The target is the 7,8-dihydroneopterin aldolase from Opitutaceae, and the binder is a nanobody. Residues are numbered sequentially along each chain as shown.

Target sequence: MNARIHLRNMAFYGYHGHLTAENALGQRFQIDLTLTTDIARATKTDDLADTVDYVNIYAMCREVVEGAHVKLLETLAGRIMDRVLADFASVQKVEITIRKPSVPLPGVLDHVSLETSKSRE

Starting nanobody, the first working design: QVKLEESGGGLVQAGGSLRLSCAASGSTSGLSYTGWFRQAPGKEREFVADIILSSGTTYYADSVKGRFTIYRDNYKNTVYLQMNSLKPEDTAVYYCNANDRDLRQRYWGQGTQVTVSS

In silico complex, binder last:
Amino acid sequence: MNARIHLRNMAFYGYHGHLTAENALGQRFQIDLTLTTDIARATKTDDLADTVDYVNIYAMCREVVEGAHVKLLETLAGRIMDRVLADFASVQKVEITIRKPSVPLPGVLDHVSLETSKSRE
Amino acid sequence: QVKLEESGGGLVQAGGSLRLSCAASGSTSGLSYTGWFRQAPGKEREFVADIILSSGTTYYADSVKGRFTIYRDNYKNTVYLQMNSLKPEDTAVYYCNANDRDLRQRYWGQGTQVTVSS
């Protein structure tokens, strides 16, 4: 029995980016996660230990985004996805979108984003 | 408000080991992580390793994974970088870095030189 658990628009402040100004000033990052997870055991045991605790997912995302800066959104996404799969054994697939609504470019747009996914091997 | 002081750099032959220390003083309760970056002459500052202070989770650059270990001493507000199997390519100034989440303030040490001779 599989379910899709969504965490949408988790916003954190970080210093990621390939520009020195991004690493010095920081900006807001917005993260969506979708987790495909097996809930069969949790539906029988009614035990939080047998399901994904989205409070812990949120806290983990905060830790990664607020950690030491990386240059690429791809690297940040990889760290979050790897951490989800390492820490939450019932998760079979993680889908992530990372948005930069305040991206430093000479122009006007709502955000730049990266979308990717990773499955347990 | 936070001061970071690195120590433990020096000259070592390839294959040798060094341990760097980063001591934090001041208002340290808001720090989210402590980490290490390095910069070789003519190159950009690059990430080496960090440790998340709330969880103890560590991250490493691929170039140092398996050779370097980051860990902390909670009683001393000190983070260590154990560097084993050093290569000439590890030669750089190593900077300790931390960030106060609540103040959105980044802190850097003055750097410690690591030189690995062939």
């Amino acid at each position: 029995m599989n379910a899709r658990i969504h965490l949408r628009n988790m916003a954190f402040y970080g210093y990621h980016g390939h520009l020195t100004a991004e690493n010095a000033l920081g900006q807001r990052f917005q993260i969506d996660l979708t987790l495909t997870t097996d809930i069969a055991r949790a539906t029988k045991t009614d035990d939080l230990a047998d399901t994904v605790d989205y409070v812990n997912i949120y806290a983990m995302c905060r830790e990664v985004v607020e950690g030491a800066h990386v240059k690429l959104l791809e690297t940040l996404a990889g760290r979050i996805m790897d951490r989800v799969l390492a820490d939450f054994a019932s998760v079979q697939k993680v889908e992530i979108t990372i948005r930069k609504p305040s991206v430093p470019l000479p122009g006007v747009l709502d955000h730049v984003s990266l979308e990717t996914s990773k499955s347990r091997e | 408000q936070v001061k970071l002081e690195e120590s433990g750099g020096g000259l070592v032959q390839a294959g040798g080991s060094l341990r760097l220390s980063c001591a934090a003083s001041g208002s340290t309760s808001g720090l989210s992580y402590t980490g290490w970056f390095r910069q070789a002459p003519g190159k950009e500052r690059e990430f080496v390793a960090d440790i998340i202070l709330s969880s103890g989770t560590t991250y490493y650059a691929d170039s140092v994974k398996g050779r370097f270990t980051i860990y902390r001493d909670n009683y001393k507000n000190t983070v260590y970088l154990q560097m084993n199997s050093l290569k000439p390519e590890d030669t750089a100034v190593y900077y300790c870095n931390a960030n106060d989440r609540d103040l959105r303030q980044r802190y850097w040490g003055q750097g410690t030189q690591v030189t690995v001779s062939s």

Every structure and every outcome below is computed, not measured, so real binding could turn out differently.

Round 1 combines three substitutions in the starting design: T57->I in CDR2, with N99->F and D102->E in CDR3. If you tried T57->I, N99->F and D102->E together in the binder, what outcome for binding would you anticipate?

Result: A decline, and a large one by prediction; the starting design stays the working design. Before the change, T57 lies against the target's R83, N99 makes only light contact with the target's Y15 and E66, and D102 has no lasting partner. With all three changed, the model finds no dependable way to dock the binder, so there are no new contacts to read. One possible factor is that isoleucine and phenylalanine are greasy, while R83 and E66 are charged, but the round cannot separate its three substitutions.

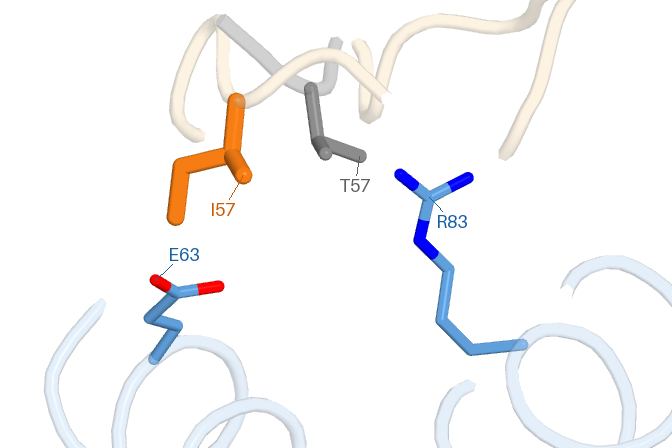
Close-up of T57->I near the target's E63 and R83, with the old side chain gray, the new one orange and the target's residues blue. Each close-up shows one of several predicted models, with close polar atoms joined by dashes; the discussion ignores those that don't recur across predictions.

Round 2 returns to CDR2 with S55->F and T57->I. Is the effect of S55->F plus T57->I on affinity positive, negative, or null?

Result: Negative, with a large predicted loss, so neither substitution is kept. In the working design, S55 hydrogen-bonds to the target's E63 and T57 rests against R83. The modelled variant has no trustworthy placement on the target. Phenylalanine cannot offer the hydrogen bond that serine gives E63, which may contribute. T57->I has now appeared in two losing combinations, which makes it suspect without proving it harmful.

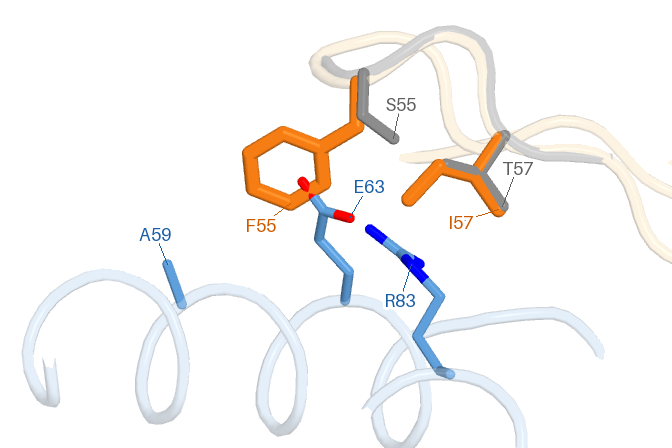
S55->F and T57->I laid onto the earlier design's pose, with the target's A59, E63 and R83.

Round 3 changes D50->E and I52->F in CDR2 and R101->G in CDR3. Rank D50->E, I52->F and R101->G against the working design: which binds the target more strongly?

Result: The variant appears stronger in the predictions, and it becomes the working design, carrying E50, F52 and G101 forward. D50 had hydrogen-bonded to the backbone of the target's A68; E50 keeps that bond and adds a salt bridge with R79. I52 had touched E63, and F52 touches both E63 and G67. R101 had sat close to the target's R62, two positive charges side by side. G101 leaves only faint contact with Y13 and E66, while the binder's D102 now forms a salt bridge with R62. N99 also gains hydrogen bonds to the backbone of E66 and G67, though S32 loses its own to E66. Better-matched charges are a likely part of the gain, but the three substitutions share the credit.

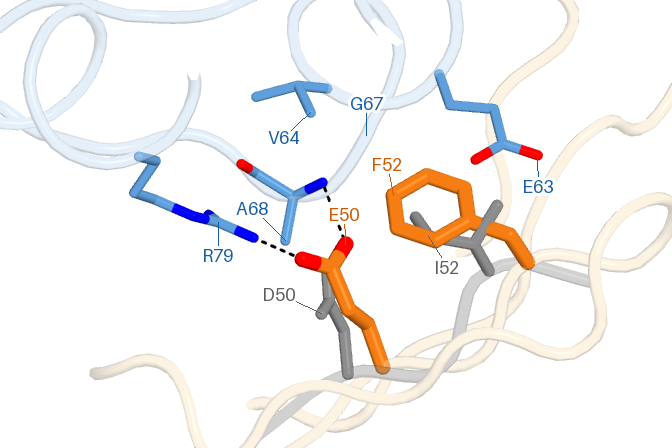
D50->E and I52->F beside the target's E63, V64, G67, A68 and R79.

Round 4 pairs F52->I in CDR2, which restores the starting residue there, with N99->F in CDR3. If you tried F52->I and N99->F in the binder, what outcome for binding would you anticipate?

Result: A decline, predicted to be large; F52 and N99 stay. F52 had covered the target's E63 and G67, while N99 touched Y15 and hydrogen-bonded to the backbone of E66 and G67. The variant is modelled without a reliable docked position. Phenylalanine at 99 cannot make the side-chain hydrogen bonds asparagine made, a plausible reason for some of the loss. How much belongs to F52->I is unclear.

Round 5 touches all three loops: Y33->Q in CDR1, S55->W in CDR2 and R104->L in CDR3. Is the effect of Y33->Q, S55->W and R104->L on affinity positive, negative, or null?

Result: Negative, by a wide predicted margin, and none of the three is carried on. Y33 had lain against the target's G67 and A68, and S55 had hydrogen-bonded to E63. R104 had rested on Y13 and made a hydrogen bond from its own backbone to Y15, despite sitting near the like-charged R28. No consistent docking emerges for the variant. Glutamine lacks tyrosine's aromatic ring and tryptophan cannot replace serine's hydroxyl, so both may hurt, but the blame cannot be divided.

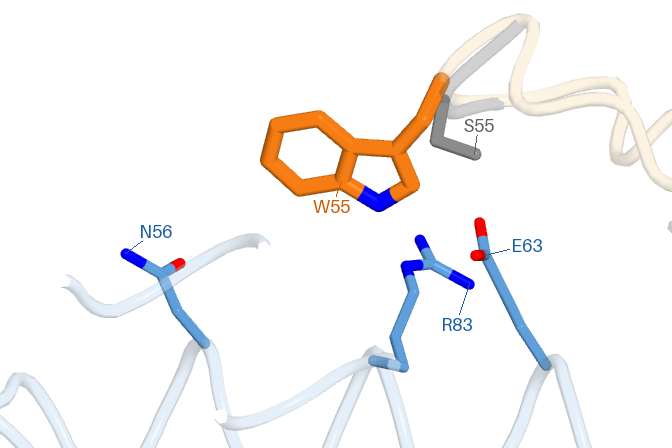
S55->W laid onto the earlier design's pose, with the target's N56, E63 and R83.

Round 6 joins Y59->W in CDR2 with R106->Y in CDR3. Rank Y59->W plus R106->Y against the working design: which binds the target more strongly?

Result: The variant is predicted to be the stronger binder, and W59 and Y106 enter the working design. Y59 had contacted the target's R83 and hydrogen-bonded to it; W59 instead lies against V64 and R79. R106 had touched Y15 and H69, with hydrogen bonds to H69 and to the backbone of N23. Y106 keeps the contact with Y15 and H69, and its hydrogen bonds now go to H69's side chain and backbone. The binder's W108 also comes to rest on H69, while N99 loses its bond to the backbone of G67. An aromatic, polar residue seems to suit the ring-bearing pair Y15 and H69, though W59 may deserve part of the credit.

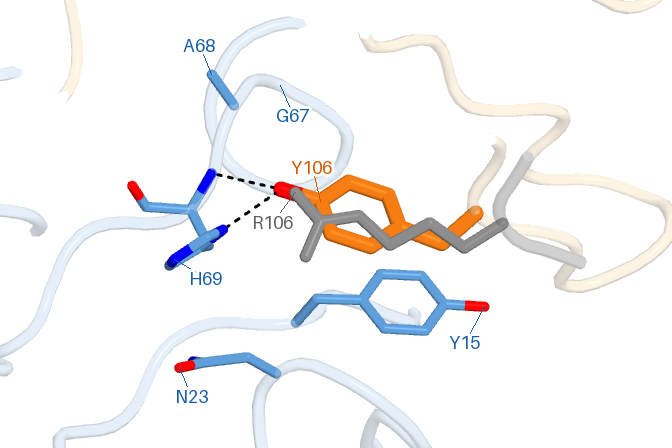
R106->Y among the target's Y15, N23, G67, A68 and H69.

Round 7 tests Y33->L in CDR1 with F52->W in CDR2. If you tried Y33->L and F52->W in the binder, what outcome for binding would you anticipate?

Result: A decline, again expected to be large, so Y33 and F52 remain. Y33 had covered the target's E66, G67 and A68, and F52 had covered E63 and G67. With both replaced, the computed complex offers no placement worth trusting. Leucine is greasy but not aromatic, which may matter at 33. Tryptophan is aromatic but bulkier than phenylalanine, so size could matter at 52; neither idea is isolated here.

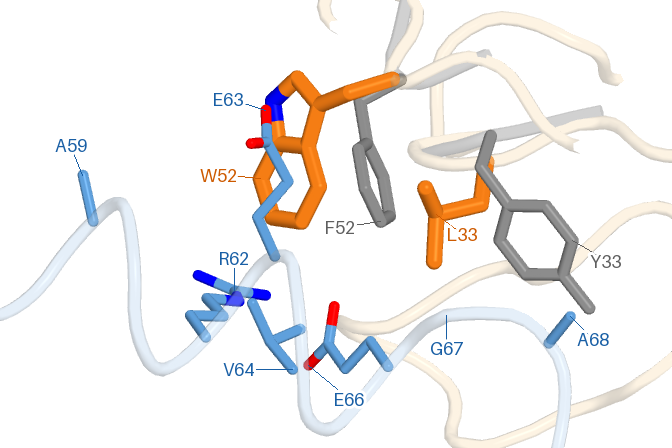
F52->W and Y33->L laid onto the earlier design's pose, with the target's A59, R62, E63, V64, E66, G67 and A68.

Round 8 places S55->D in CDR2 and R104->L in CDR3. Is the effect of S55->D plus R104->L on affinity positive, negative, or null?

Result: Negative, with a large predicted drop, and the working design is unchanged. S55 had hydrogen-bonded to the target's E63, while R104 had touched Y13 and bonded through its backbone to Y15. The variant loses any well-defined modelled interface. Aspartate would bring a negative charge towards the negatively charged E63, a likely source of repulsion. R104->L has also lost in both its appearances, each time alongside a change at S55.

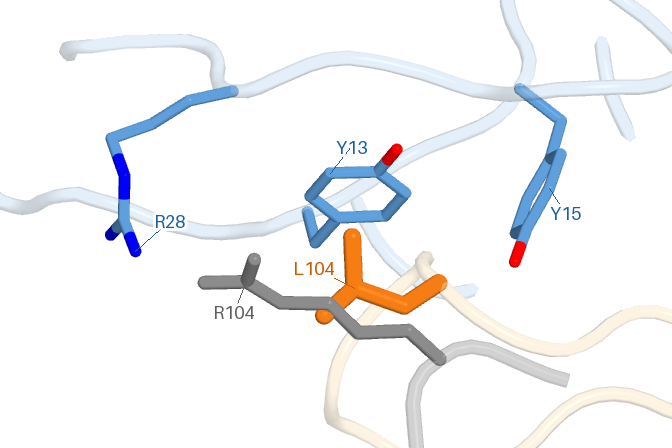
R104->L laid onto the earlier design's pose, with the target's Y13, Y15 and R28.

Round 9 has Y33->W in CDR1, E50->D in CDR2 and R104->K in CDR3. Rank Y33->W, E50->D and R104->K against the working design: which binds the target more strongly?

Result: The working design binds more strongly by prediction, and the gap is large. It had Y33 against the target's E66, G67 and A68; E50 bonded to the backbone of A68 and paired with R79; and R104 on Y13, with its backbone bonded to Y15. The variant settles into no convincing arrangement. All three substitutions are conservative: an aromatic for an aromatic, and like charge for like charge. Size is therefore the plainest suspect, since tryptophan is larger than tyrosine and aspartate is shorter than glutamate, but this is only an inference.

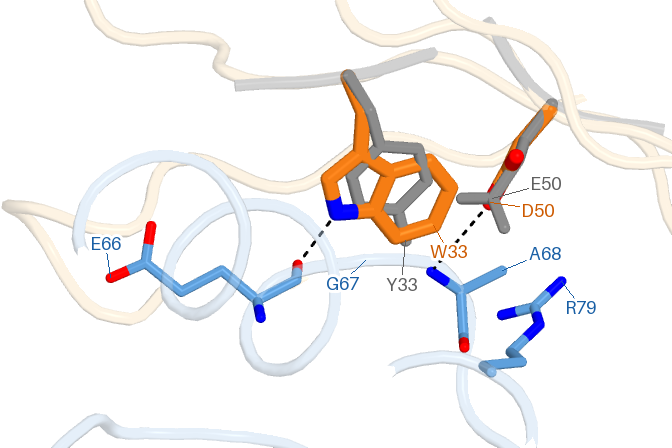
Y33->W and E50->D near the target's E66, G67, A68 and R79.

Round 10 combines Y33->W in CDR1, S54->N in CDR2 and Y106->E in CDR3. If you tried Y33->W, S54->N and Y106->E in the binder, what outcome for binding would you anticipate?

Result: A decline, and a steep one in the predictions; nothing is carried forward. Y33 had rested on the target's E66, G67 and A68, and S54 had made only slight contact with E63. Y106 had contacted Y15 and H69, with hydrogen bonds to H69. The model cannot place the variant dependably. Glutamate has no aromatic ring to set against Y15 and H69, which may explain part of the loss. Y33->W has now failed in two different combinations.

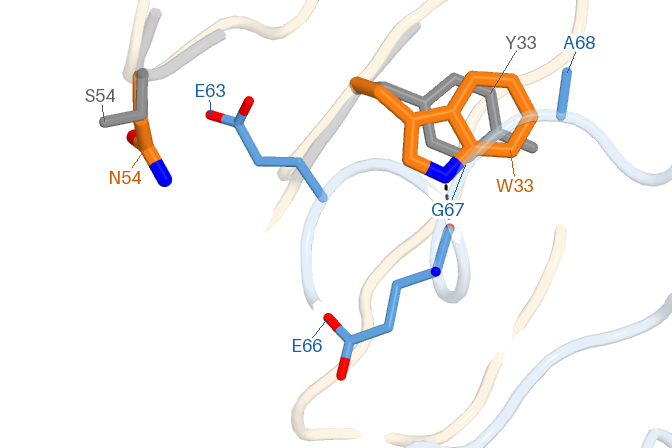
Y33->W and S54->N near the target's E63, E66, G67 and A68.

Round 11 changes W59->Y in CDR2, with G101->R and Y106->H in CDR3. The first two restore starting residues. Is the effect of W59->Y, G101->R and Y106->H on affinity positive, negative, or null?

Result: Negative, and the predicted loss is large, so W59, G101 and Y106 stay. This time the new contacts can be read. Y59 touches the target's R79 and R83, where W59 had touched V64 and R79. R101 returns to its place beside R62, and D102 loses its salt bridge with R62. H106 keeps Y15 but gives up H69, bonding instead to the backbone of N23. The clearest inference is electrostatic: an arginine next to R62 is unfavorable, though the other two substitutions may also cost something.

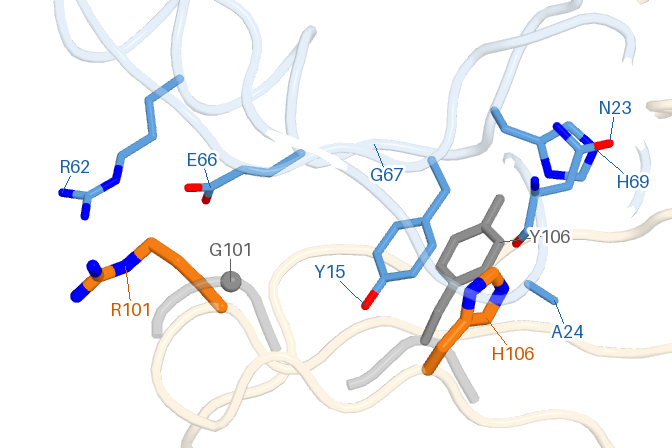
Y106->H and G101->R with the target's Y15, N23, A24, R62, E66, G67 and H69.

Round 12 makes two small changes, Y33->F in CDR1 and S55->T in CDR2. Rank Y33->F plus S55->T against the working design: which binds the target more strongly?

Result: The working design, by a large predicted margin. Its Y33 covers the target's E66, G67 and A68, and its S55 hydrogen-bonds to E63. The variant yields no docking the model can stand behind. Phenylalanine keeps the ring and threonine keeps the hydroxyl, so lost chemistry is not an obvious explanation. Threonine is slightly bulkier than serine, which might matter, but the contacts do not settle it.

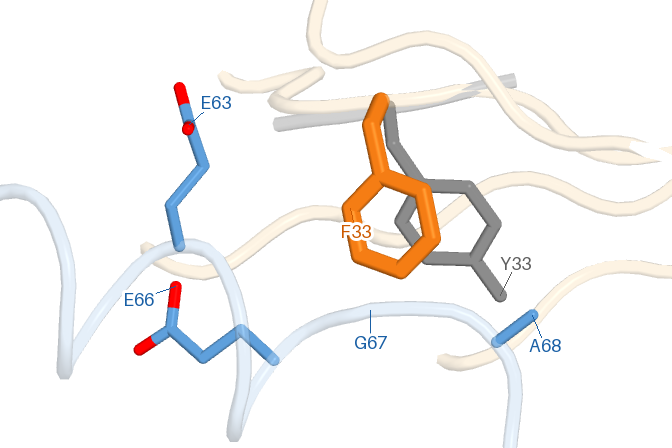
Y33->F laid onto the earlier design's pose, with the target's E63, E66, G67 and A68.

Round 13 tests Y33->P in CDR1 and T57->S in CDR2. If you tried Y33->P and T57->S in the binder, what outcome for binding would you anticipate?

Result: A decline, with a large loss predicted, and both original residues remain. Y33 had lain against the target's E66, G67 and A68; P33 has no lasting contact at all. S57 still touches R83 but lacks the hydrogen bond T57 made. Nearby, S54 takes over the bond to E63 that S55 gives up, and F52 trades G67 for V64. The missing aromatic ring at 33 is the most visible difference and a reasonable suspect.

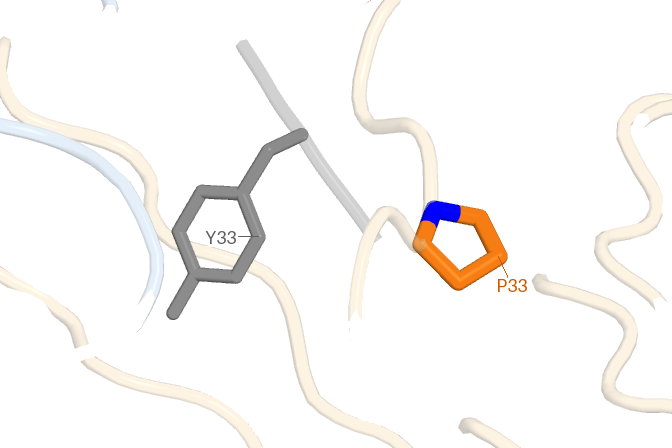
Y33->P, with the old binder laid onto the new pose; no target residue is close enough to be drawn.

Round 14 joins S32->I in CDR1 with Y106->R in CDR3, the latter restoring the starting residue. Is the effect of S32->I plus Y106->R on affinity positive, negative, or null?

Result: Negative, and strongly so in the predictions; S32 and Y106 are kept. I32 actually rests more firmly on the target's E66 than S32 did. R106 still touches Y15 and hydrogen-bonds to H69, but it swaps the bond to H69's backbone for one to N23's and no longer lies against H69. These shifts look modest beside the size of the predicted loss, so the contacts explain it only in part.

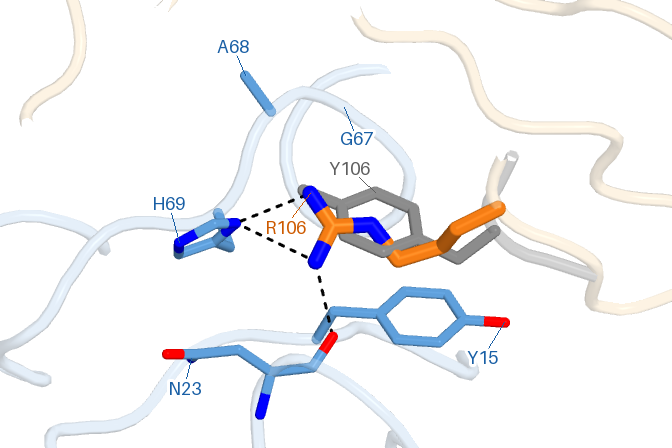
Y106->R with the target's Y15, N23, G67, A68 and H69.

Round 15 keeps to CDR3, with N99->S and Y106->R. Rank N99->S plus Y106->R against the working design: which binds the target more strongly?

Result: The working design is predicted to bind much more strongly, so it stands. S99 makes the same hydrogen bond to the backbone of the target's E66 that N99 made. R106 still contacts Y15 and H69 and bonds to H69, losing only the bond to H69's backbone. So little changes that the contacts do not account for a drop this large. Y106->R has now lost with two different partners, which adds to the case for tyrosine.

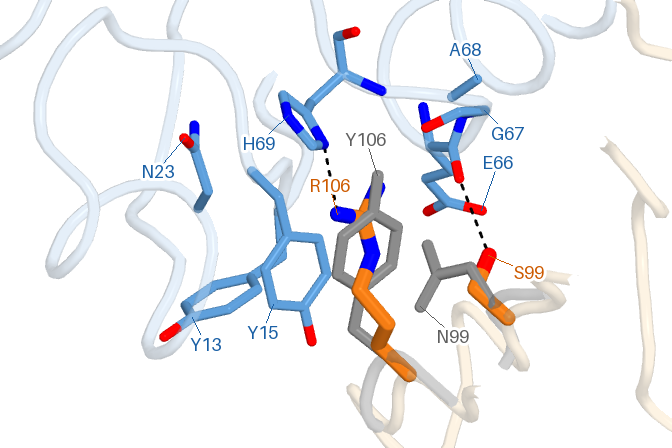
Y106->R and N99->S near the target's Y13, Y15, N23, E66, G67, A68 and H69.

Round 16 puts greasy residues at two positions, E50->L in CDR2 and N97->I in CDR3. If you tried E50->L and N97->I in the binder, what outcome for binding would you anticipate?

Result: A decline, predicted to be large, and neither is adopted. E50 had hydrogen-bonded to the backbone of the target's A68 and formed a salt bridge with R79, while N97 had only brushed A68. The variant has no modelled pose firm enough to interpret. Leucine carries no charge, so it cannot pair with R79, which is a likely part of the loss.

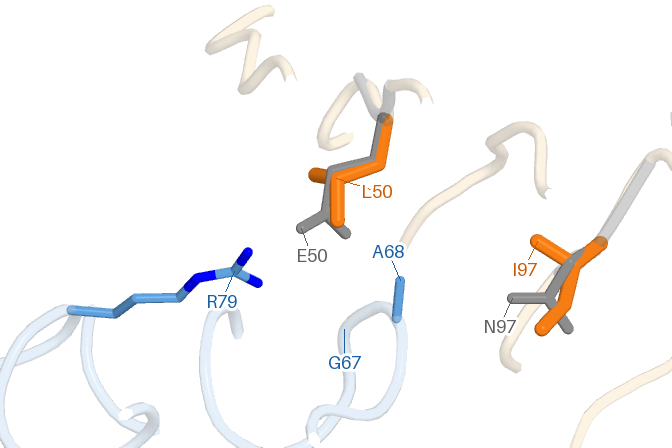
E50->L and N97->I laid onto the earlier design's pose, with the target's G67, A68 and R79.

Round 17 pairs Y33->F in CDR1 with N99->G in CDR3. Is the effect of Y33->F plus N99->G on affinity positive, negative, or null?

Result: Positive, a plain predicted gain, and F33 and G99 join the working design. F33 covers the same target residues as Y33 did: E66, G67 and A68. G99 gives up N99's hydrogen bond to the backbone of E66 and makes no lasting contact, while F52 moves from G67 to V64. The ring at 33 appears to matter more than its hydroxyl. That also shifts suspicion for round 12 towards S55->T, although residue 99 differed there. Why the pair improves on its predecessor is not evident from the contacts.

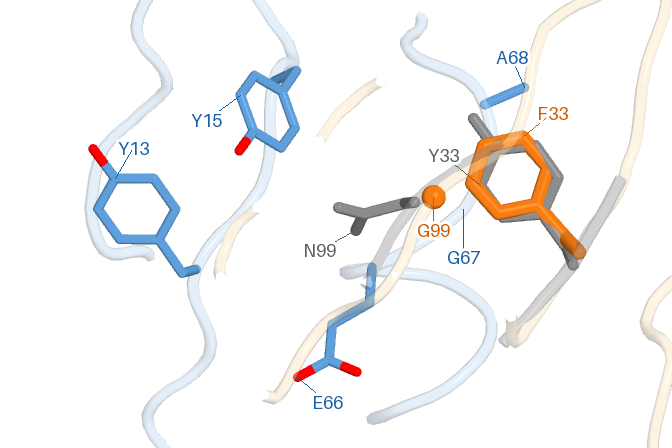
Y33->F and N99->G near the target's Y13, Y15, E66, G67 and A68.

Round 18 trims one side chain in each loop: F33->V in CDR1, S55->A in CDR2 and Y106->N in CDR3. Rank F33->V, S55->A and Y106->N against the working design: which binds the target more strongly?

Result: The working design, with a large predicted advantage. It has F33 on the target's E66, G67 and A68, S55 bonded to E63, and Y106 on Y15 and H69 with hydrogen bonds to H69. The variant gives the model no stable interface to report. Two aromatic rings and a hydroxyl disappear together, so a loss is unsurprising, but its shares cannot be assigned.

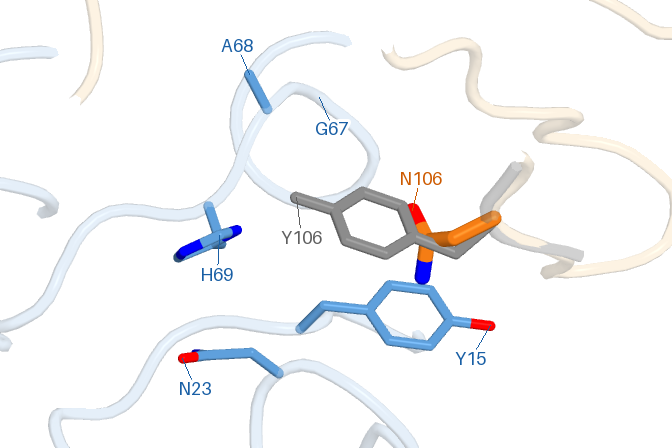
Y106->N laid onto the earlier design's pose, with the target's Y15, N23, G67, A68 and H69.

Round 19 combines S32->T in CDR1 with Y106->I in CDR3. If you tried S32->T and Y106->I in the binder, what outcome for binding would you anticipate?

Result: A decline, and the predicted loss is large, so S32 and Y106 stay. T32 loses the slight contact S32 had with the target's E66. I106 still touches Y15 but loses H69 altogether, both the contact and the hydrogen bonds. Isoleucine has no polar group to bond with H69, which probably contributes.

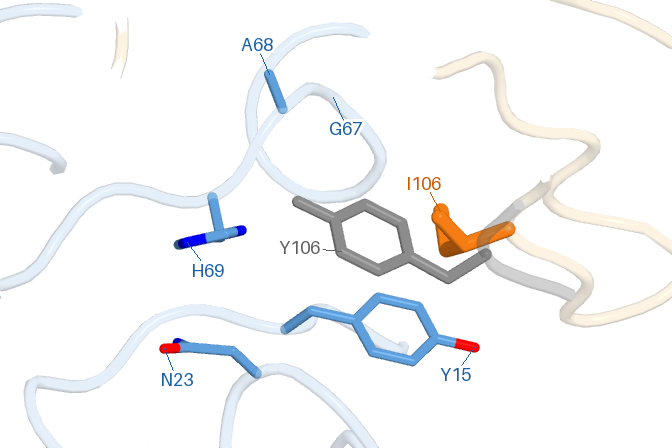
Y106->I with the target's Y15, N23, G67, A68 and H69.

The best design overall is therefore the one from round 17, predicted to be far better than the start. It carries Y33->F, D50->E, I52->F, Y59->W, N99->G, R101->G and R106->Y.

Final sequence: QVKLEESGGGLVQAGGSLRLSCAASGSTSGLSFTGWFRQAPGKEREFVAEIFLSSGTTWYADSVKGRFTIYRDNYKNTVYLQMNSLKPEDTAVYYCNAGDGDLRQYYWGQGTQVTVSS

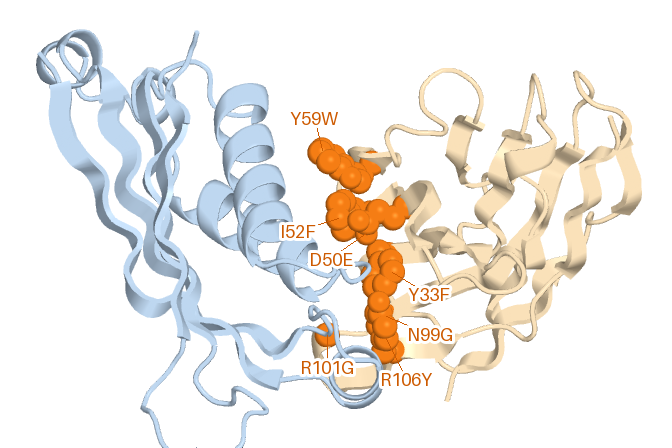
The whole final complex, target pale blue and binder pale orange, with the side chains that differ from the start shown as orange spheres.

What does this target want from a binder? The predictions favor an aromatic residue at 33, lying over the target's E66, G67 and A68. Phenylalanine and tyrosine both serve there, while glutamine, leucine, proline, valine and the larger tryptophan appear only in losing combinations. At 50 they favor glutamate, which reaches both A68's backbone and R79; aspartate and leucine fare badly in company. At 52, phenylalanine is the best seen, against E63 and V64.

Position 55 is best left as serine, bonded to E63: every replacement tried lost, whether bulky, charged or small, though never alone. T57, beside R83, is also safest unchanged. Tryptophan at 59 belongs to a winning pair, but its own share is unknown.

In CDR3, the predictions favor keeping positive charge away from R62, with glycine at 101 and D102 free to pair with it. Glycine is acceptable at 99, where phenylalanine lost twice. R104 should stay, since neither leucine nor lysine replaced it successfully. Tyrosine at 106 has the strongest support: it combines a ring for Y15 and H69 with hydrogen bonds to H69, and histidine, arginine, glutamate, asparagine and isoleucine all sit in losing variants.

Some of the interface was never varied: F37 and F47 against A68, E44 paired with K71, and W108 on H69. Keeping these is the cautious choice. Above all, avoid putting a negative charge by E63 or a positive one by R62, and avoid giving up the rings at 33 and 106. These remain lessons about predictions, most of them drawn from substitutions made together.